# Side-chain replacements in a nanobody against a Clostridioides difficile protein

The target is a peptidase dimerization domain-containing protein from Clostridioides difficile.

Target sequence: MVVETFGKPAHSANPEKGVNAVYKMASVIQKIQQLVPPTHPVLGDGILVLTDIKSSPYPGASVVPDYCKATFDRRLLVGETREGVLAPIQALLDEMMKEDPELNAKVSYA

Starting nanobody, numbered sequentially along its chain: EVQLVESGGGLVQAGGSLRLSCVASGIDLEDTIMAWYRQPPGNERDWVATIFRSSPKYADSVKGRFTVSRDNAKNTLYLQMNSLEPEDTATYYCWDWNNGIWGQGTLVTVSS

The two are predicted to dock like this:
């Protein structure tokens, strides 16, 4: 499962002129973690695990990054489908984007 | 403890409508990501719809015909099914994504 955030580039001396995709990704990751904690009593350990995060440009120097990608391992529970496991994250992102007009994010399969 | 109880299933003619209900206890639906799944006879379970707060998502096969909603005061999730087709025949389950809890299911049979 892959989450992507999109921003606007700017020189790091004027960060308010851009949209930092790494900060946006941090907000998304934190909200996902609040909904599915690592010790979830029913889903168990390791059902949804953040495994990687990478910005672009990389390595970035003096630049507000306009792209960030995070990968998650998501184990399917009995009776779940691939479409059905994306939909919760899509719905969460839609709610977050309603609250933050600068957030531009999507979820897909790698 | 979380419990989900579906109701509203039955026999309906093609082109007809049904509204399914899922009454939840032990959770607050407003803070929960909820879904509907269905299992056609002799087949695997398929995703139907998901809702979080005001953000619904639908499988392509039901988009435009089915509407997921909730009533927070009654702690109840709904699935409004319109323009029903024989292919919609299945046991319908509600799913609490946050807790990983399934309801017991309600059978919908659509006759041609």

All structures and binding effects described here are predicted by computer, and none has been measured in a laboratory.

Design 1. The starting nanobody, as the current lead, receives T50N+S55D in CDR2. T50 rests against target A87 and P88, while S55 touches target A91 and hydrogen-bonds to target E95 and K98. The pair is predicted to be severely damaging. No reliable bound arrangement emerges, so new contacts cannot be described. Asparagine may suit the nonpolar patch poorly, and aspartate may be repelled by E95, but the effects cannot be separated.

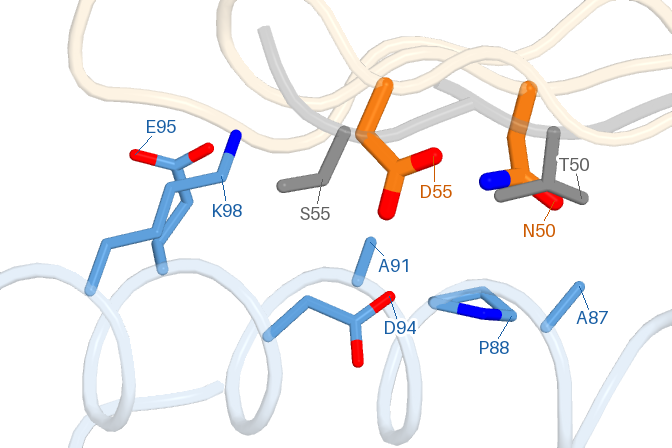
T50N+S55D near target A87, P88, E95 and K98, with old side chains gray, new ones orange and target residues blue. Only one of the repeated predictions is pictured each time, with dashes for its possible hydrogen bonds; only those that persist from model to model count as bonds in the text.

Design 2. T50E+N98D changes the threonine facing target A87 and P88, along with a CDR3 asparagine that only grazes target L35. This design comes out far behind in the prediction. Again the nanobody finds no dependable placement. One plausible cause is the cost of burying a charged glutamate against alanine and proline, although N98D may also contribute.

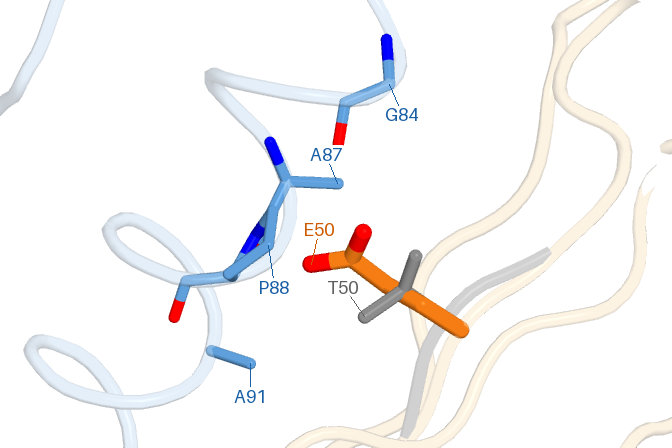
T50E laid onto the starting design's pose, beside target G84, A87, P88 and A91.

Design 3. F52Y adds a hydroxyl to a CDR2 ring that lies against A91, L92 and E95 of a target helix. The replacement is predicted to be tolerated, with binding about unchanged, and it is not kept. Tyrosine meets the same residues, while elsewhere nanobody W97 loses touch with target L35. The ring probably does the packing here, and the hydroxyl finds no evident partner.

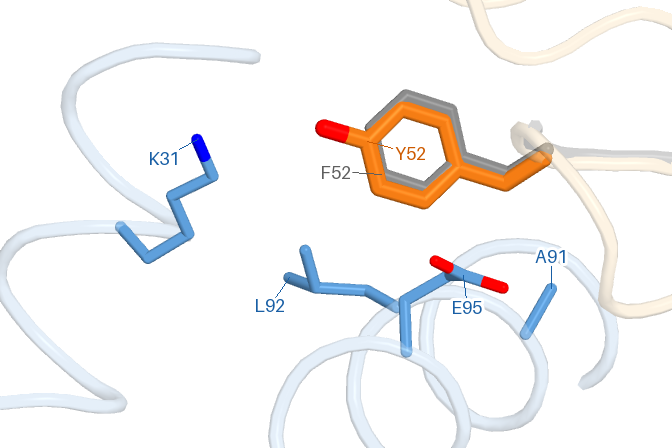
F52Y among target K31, A91, L92 and E95.

Design 4. R53K+S55D alters two CDR2 residues that meet target E95: R53 leans on it, and S55 hydrogen-bonds to it and to target K98. Together they are predicted to weaken binding greatly. K53 gains a salt bridge to target E99, but D55 lacks the serine's hydrogen bonds and sits close to the negative charges of target D94 and E95. The backbone of nanobody S54 also loses its bond to K98. Repulsion and lost hydrogen bonds probably outweigh the new salt bridge.

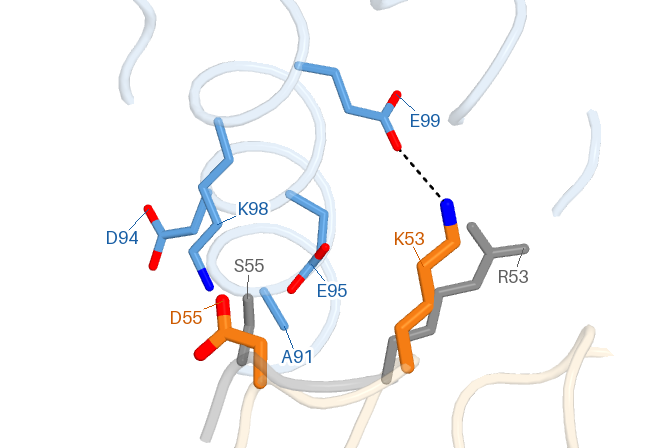
R53K+S55D facing target D94, E95, K98 and E99.

Design 5. R53S shortens the arginine lying against target E95. Predicted binding is essentially unchanged, and the current lead stays. S53 makes no lasting contact. Nanobody F52 slips off E95, while W97 gains target P37 and R74, among other small rearrangements. The arginine seems dispensable, since a positive charge near an acidic surface need not contribute much if it forms no salt bridge.

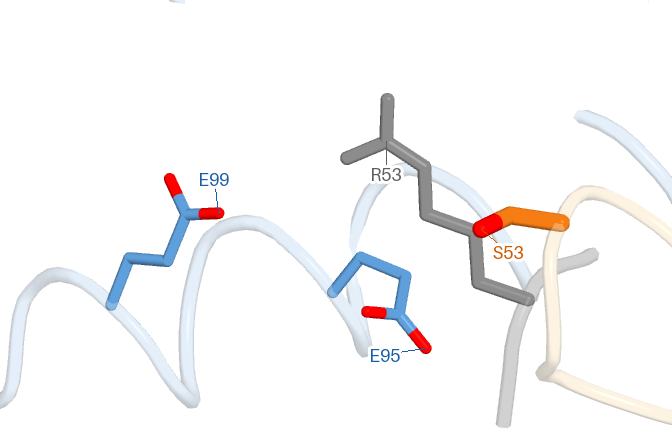
R53S beside target E95 and E99.

Design 6. R53Y+S55A replaces the same arginine, next to target E95, and the serine that bonds to target E95 and K98. The combination is predicted to impair binding. Y53 does not settle on the target, and A55 touches E95 without hydrogen-bonding to it. Neighboring nanobody S54 loses its backbone bonds to E95 and K98 as well. Since position 53 has already tolerated one replacement, the missing serine hydroxyl is a reasonable suspect, though neither change is tested alone.

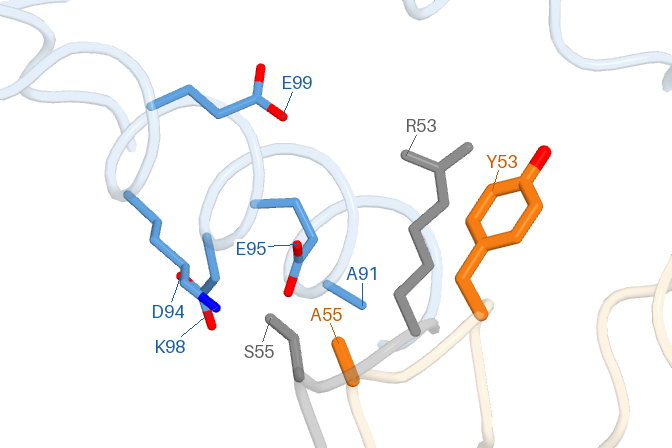
R53Y+S55A near target A91, E95, K98 and E99.

Design 7. K57H+W97E changes both CDR2 and CDR3. K57 touches target Q90 and forms a salt bridge with target D94, and W97 spreads across target L35, V36, P88 and I89. The design comes out about level in the prediction and is not adopted. H57 contacts Q90 and A91 and hydrogen-bonds to D94, whereas E97 retains only P88. The nanobody also shifts, giving up framework and CDR3 contacts with target E80. The contacts do not explain why losing so much tryptophan surface costs so little, although H57 or the shift might compensate.

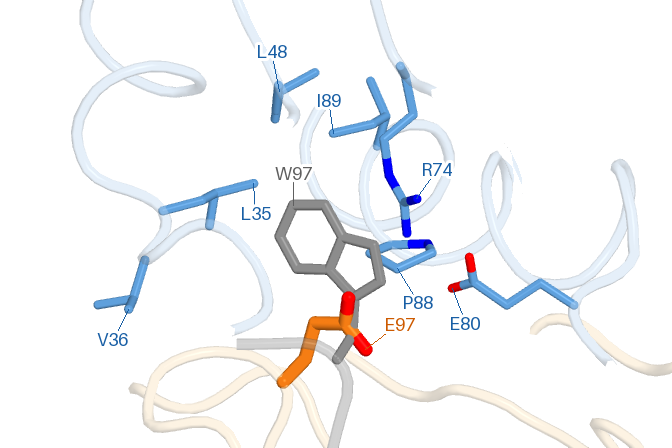
W97E surrounded by target L35, V36, R74, P88 and I89.

Design 8. I33Y+W97F changes two residues that share target P88. I33, in CDR1, rests on that proline, and W97 also reaches target L35, V36 and I89. A steep loss of binding is predicted. The complex has no trustworthy pose to inspect. Because the previous design gets by without tryptophan, crowding by the larger Y33 is a possible cause, but a poor fit of F97 cannot be excluded.

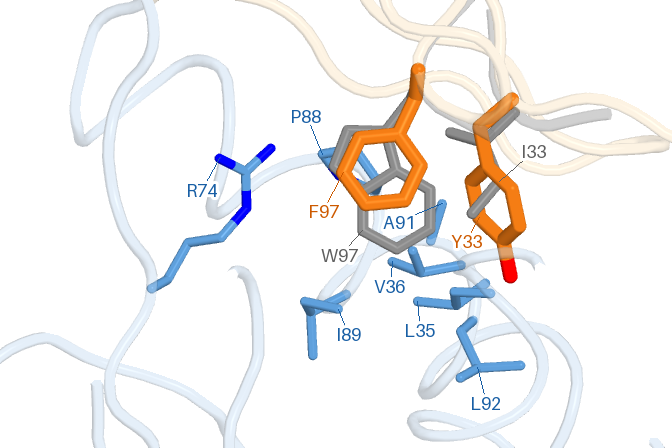
I33Y+W97F near target L35, V36, P88 and I89.

Design 9. S55N+K57F replaces the serine bonded to target E95 and K98 and the lysine paired with target D94. This is predicted to diminish binding sharply. N55 merely brushes the helix, and F57 lies against target A87 and Q90 with no way to bond to D94. Nanobody F52 and R53 both lose E95, and F52 loses A91 too. Removing two polar attachments together appears to loosen CDR2 from the helix.

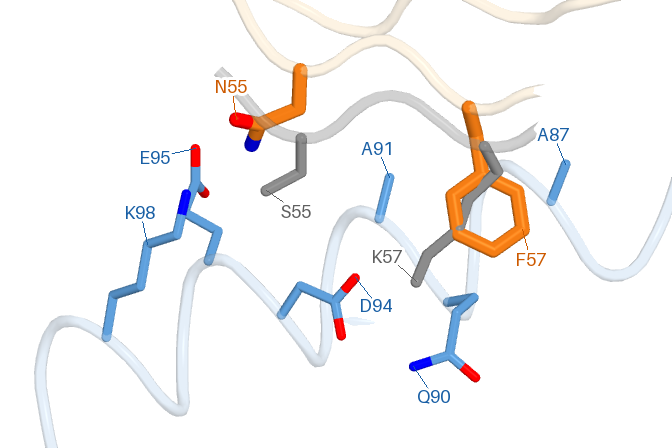
S55N+K57F along target A87, Q90, D94, E95 and K98.

Design 10. G100L adds a side chain to a CDR3 glycine that makes only glancing contact with target H40. It is predicted to be tolerated without benefit, so the current lead stands. L100 reaches target P37, H40 and L77. These added contacts may be offset by the loss of glycine's backbone freedom, a reminder that more contact need not mean better predicted binding.

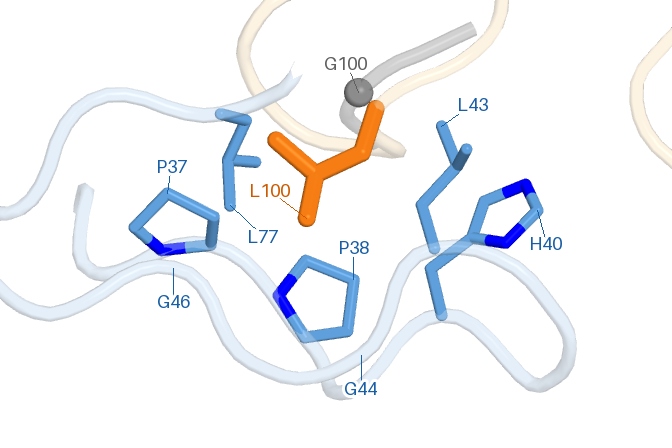
G100L near target P37, H40 and L77.

Design 11. T50E is now made alone, at the threonine that sits against target A87 and P88. It is predicted to be highly damaging. No convincing complex forms in the model. This replacement is therefore enough to account for the result of design 2, and the likely reason is that a long, charged side chain fits badly against a close, nonpolar helix face.

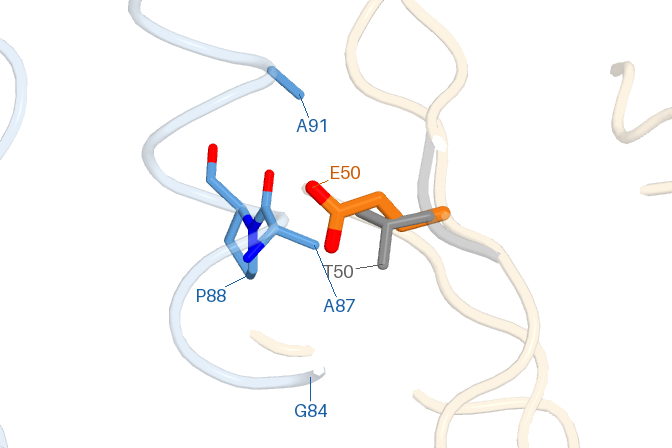
T50E placed on the starting design's pose, with target G84, A87, P88 and A91.

Design 12. F52Y+P56I changes the ring lying on target A91, L92 and E95, and a CDR2 proline with no consistent target contact. The pair is predicted to improve binding and becomes the current lead. Y52 keeps the same neighbors, I56 stays clear of the target, and nanobody S54 loses its backbone bond to target K98, so the contacts do not explain the gain. F52Y alone is neutral, which suggests that removing proline's backbone constraint may help the loop settle. P56I is not tested alone, however, so the credit goes to the pair.

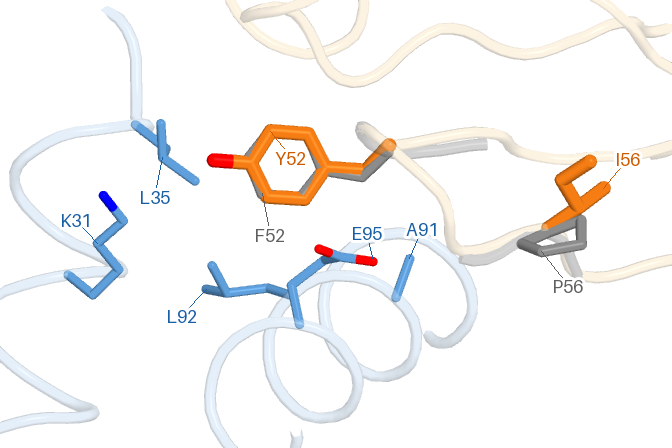
F52Y+P56I with target L35, A91, L92 and E95.

Design 13. On the new lead, N99Y+I101S replaces two CDR3 residues, neither of which steadily touches the target. The design comes out behind in the prediction. Y99 picks up target P41, and S101 remains away from the interface. Nothing in these contacts accounts for the decline, which might instead reflect a change in the loop's own shape or packing.

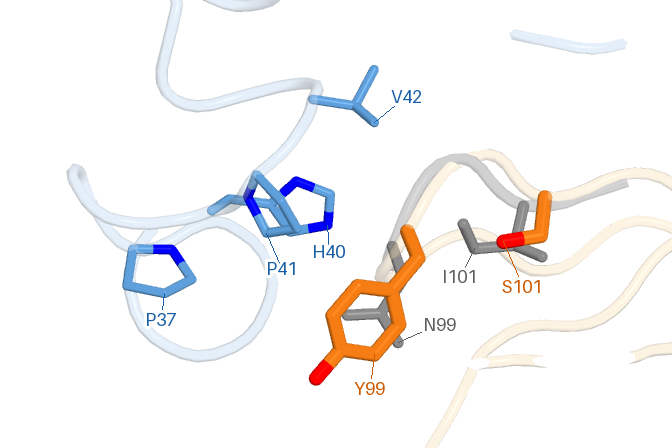
N99Y+I101S near target P37, H40, P41 and V42.

Design 14. S55Y enlarges the serine that, in the current lead, touches target A91 and bonds to target E95 through both backbone and side chain. The replacement is predicted to impair binding severely. Y55 still touches A91 and E95, but the hydrogen bonds are gone. Nanobody T50 loses target A87, and Y52 trades A91 and L92 for target L35. The bulky ring seems to lever CDR2 out of place, and its hydroxyl is probably too far from the backbone to do the serine's job.

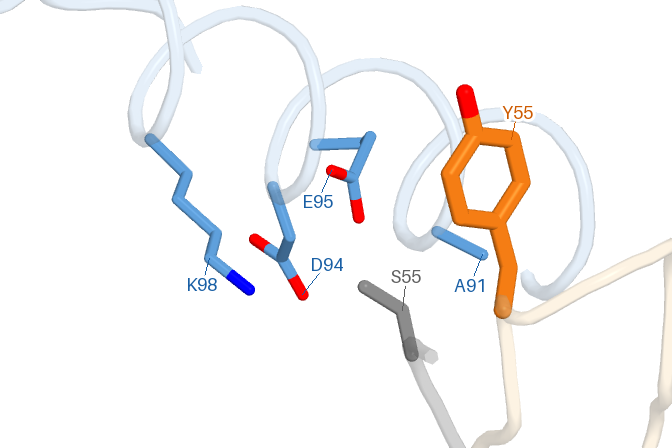
S55Y against target A91, D94, E95 and K98.

Design 15. T50N+N99R alters the threonine on target A87 and P88 and a CDR3 asparagine with no regular partner. Binding is predicted to weaken markedly. N50 holds A87 but loses P88, while R99 only skims target H40 and P41. As with the earlier replacements at position 50, a more polar group may be a poor substitute for threonine's compact, methyl-bearing branch, though N99R may share responsibility.

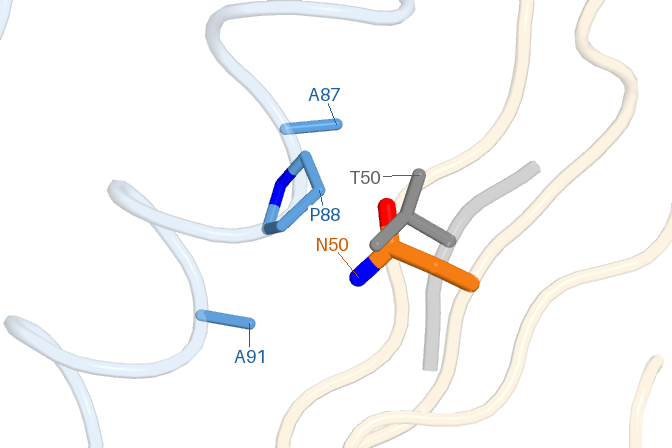
T50N beside target A87, P88 and A91.

Design 16. N98H replaces a CDR3 asparagine in light contact with target L35 and V36. It is predicted to diminish binding. H98 is just as loosely engaged, now with target L35, H40 and P41, and nanobody K57 gains target A91. These small differences offer no clear explanation for the loss.

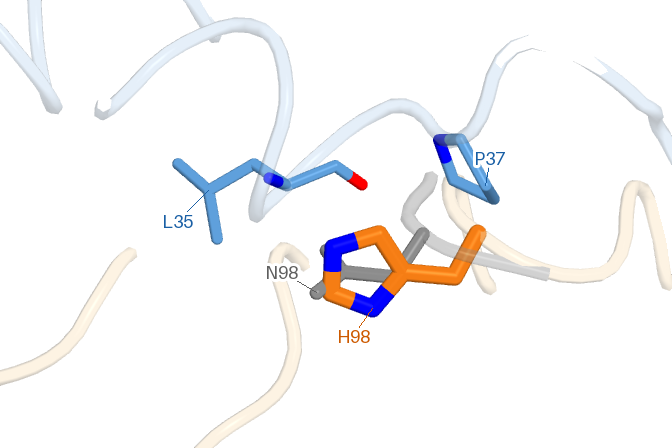
N98H next to target L35 and P37.

Design 17. K57Y replaces the lysine that now touches target A87 and Q90 and forms a salt bridge with target D94. The replacement is predicted to be advantageous, and this design becomes the current lead. Y57 keeps A87 and Q90, adds target A91 and hydrogen-bonds to D94. Tyrosine probably suits the site because its ring covers the helix while its hydroxyl engages the aspartate. H57 in design 7 also makes such a bond, whereas F57 in design 9 cannot, although both come with a second replacement.

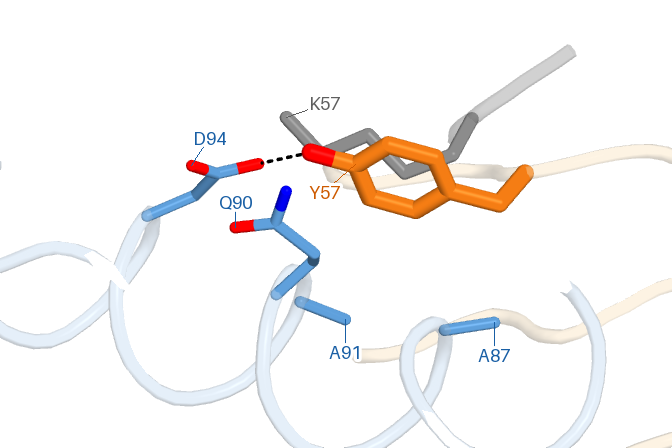
K57Y along target A87, Q90, A91 and D94.

Design 18. S55F+G100Y changes the serine that touches target A91 and bonds to target E95, and a glycine now just within reach of target V36. The prediction puts this design far behind the current lead. F55 lies against target D94, E95 and K98 without hydrogen bonds. Y100 contacts target P38, T39, H40 and L77 and bonds to the backbone of target V78. The nanobody shifts, and its framework residue E44 loses H40 and V78. The result echoes S55Y, suggesting that a ring at position 55 is again costly, but Y100 may also drive the displacement.

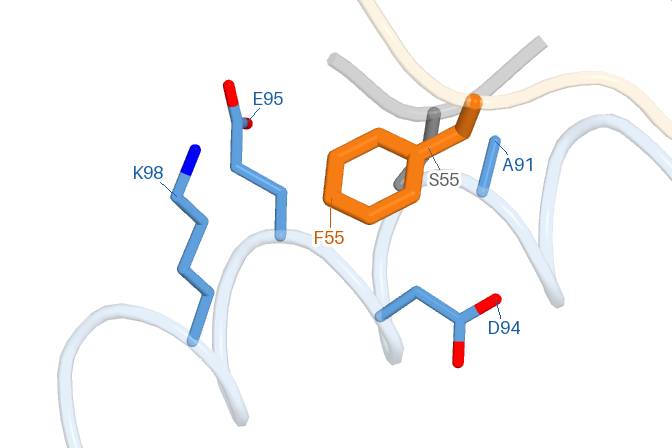
S55F facing target A91, D94, E95 and K98.

The best design overall is design 17, which carries F52Y+P56I+K57Y. It is predicted to bind much more strongly than the starting nanobody, and its interface is modelled with confidence.

Final sequence: EVQLVESGGGLVQAGGSLRLSCVASGIDLEDTIMAWYRQPPGNERDWVATIYRSSIYYADSVKGRFTVSRDNAKNTLYLQMNSLEPEDTATYYCWDWNNGIWGQGTLVTVSS

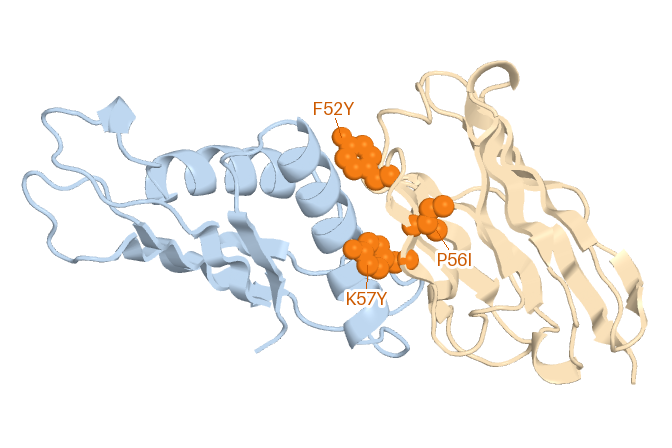
The whole final complex, with the target pale blue, the nanobody pale orange and the side chains that differ from the start as orange spheres.

The predictions favor a binder that fits closely along the target helix from E83 to K98. Nanobody W47, T50 and I33 cover its largely nonpolar stretch around G84, A87 and P88. Position 50 does best with its compact threonine, and position 52 accepts phenylalanine or tyrosine against target A91 and L92. Farther along, the small S54 and S55 supply hydrogen bonds to target E95, with S54 also reaching K98. Tyrosine is favored at position 57, where it combines packing with a bond to target D94. Isoleucine at 56 is favored together with Y52, while position 53 can do without its arginine.

In the final model, nanobody W95, W97 and W102 meet the target loop around V36, P37 and P38, and E44 bonds to target H40. These contacts differ from those at the start, and W97 can be replaced at little predicted cost in one paired design, so the requirements on this side are less certain. Adding bulk at positions 98 to 100 brings no predicted gain in any design tried.

Above all, the predictions argue against glutamate or asparagine at position 50 and against giving up the serine at 55, especially for an acidic or bulky residue. They also caution against I33Y+W97F. Extra contacts elsewhere are not predicted to make up for disturbing the fit of CDR2 on the helix.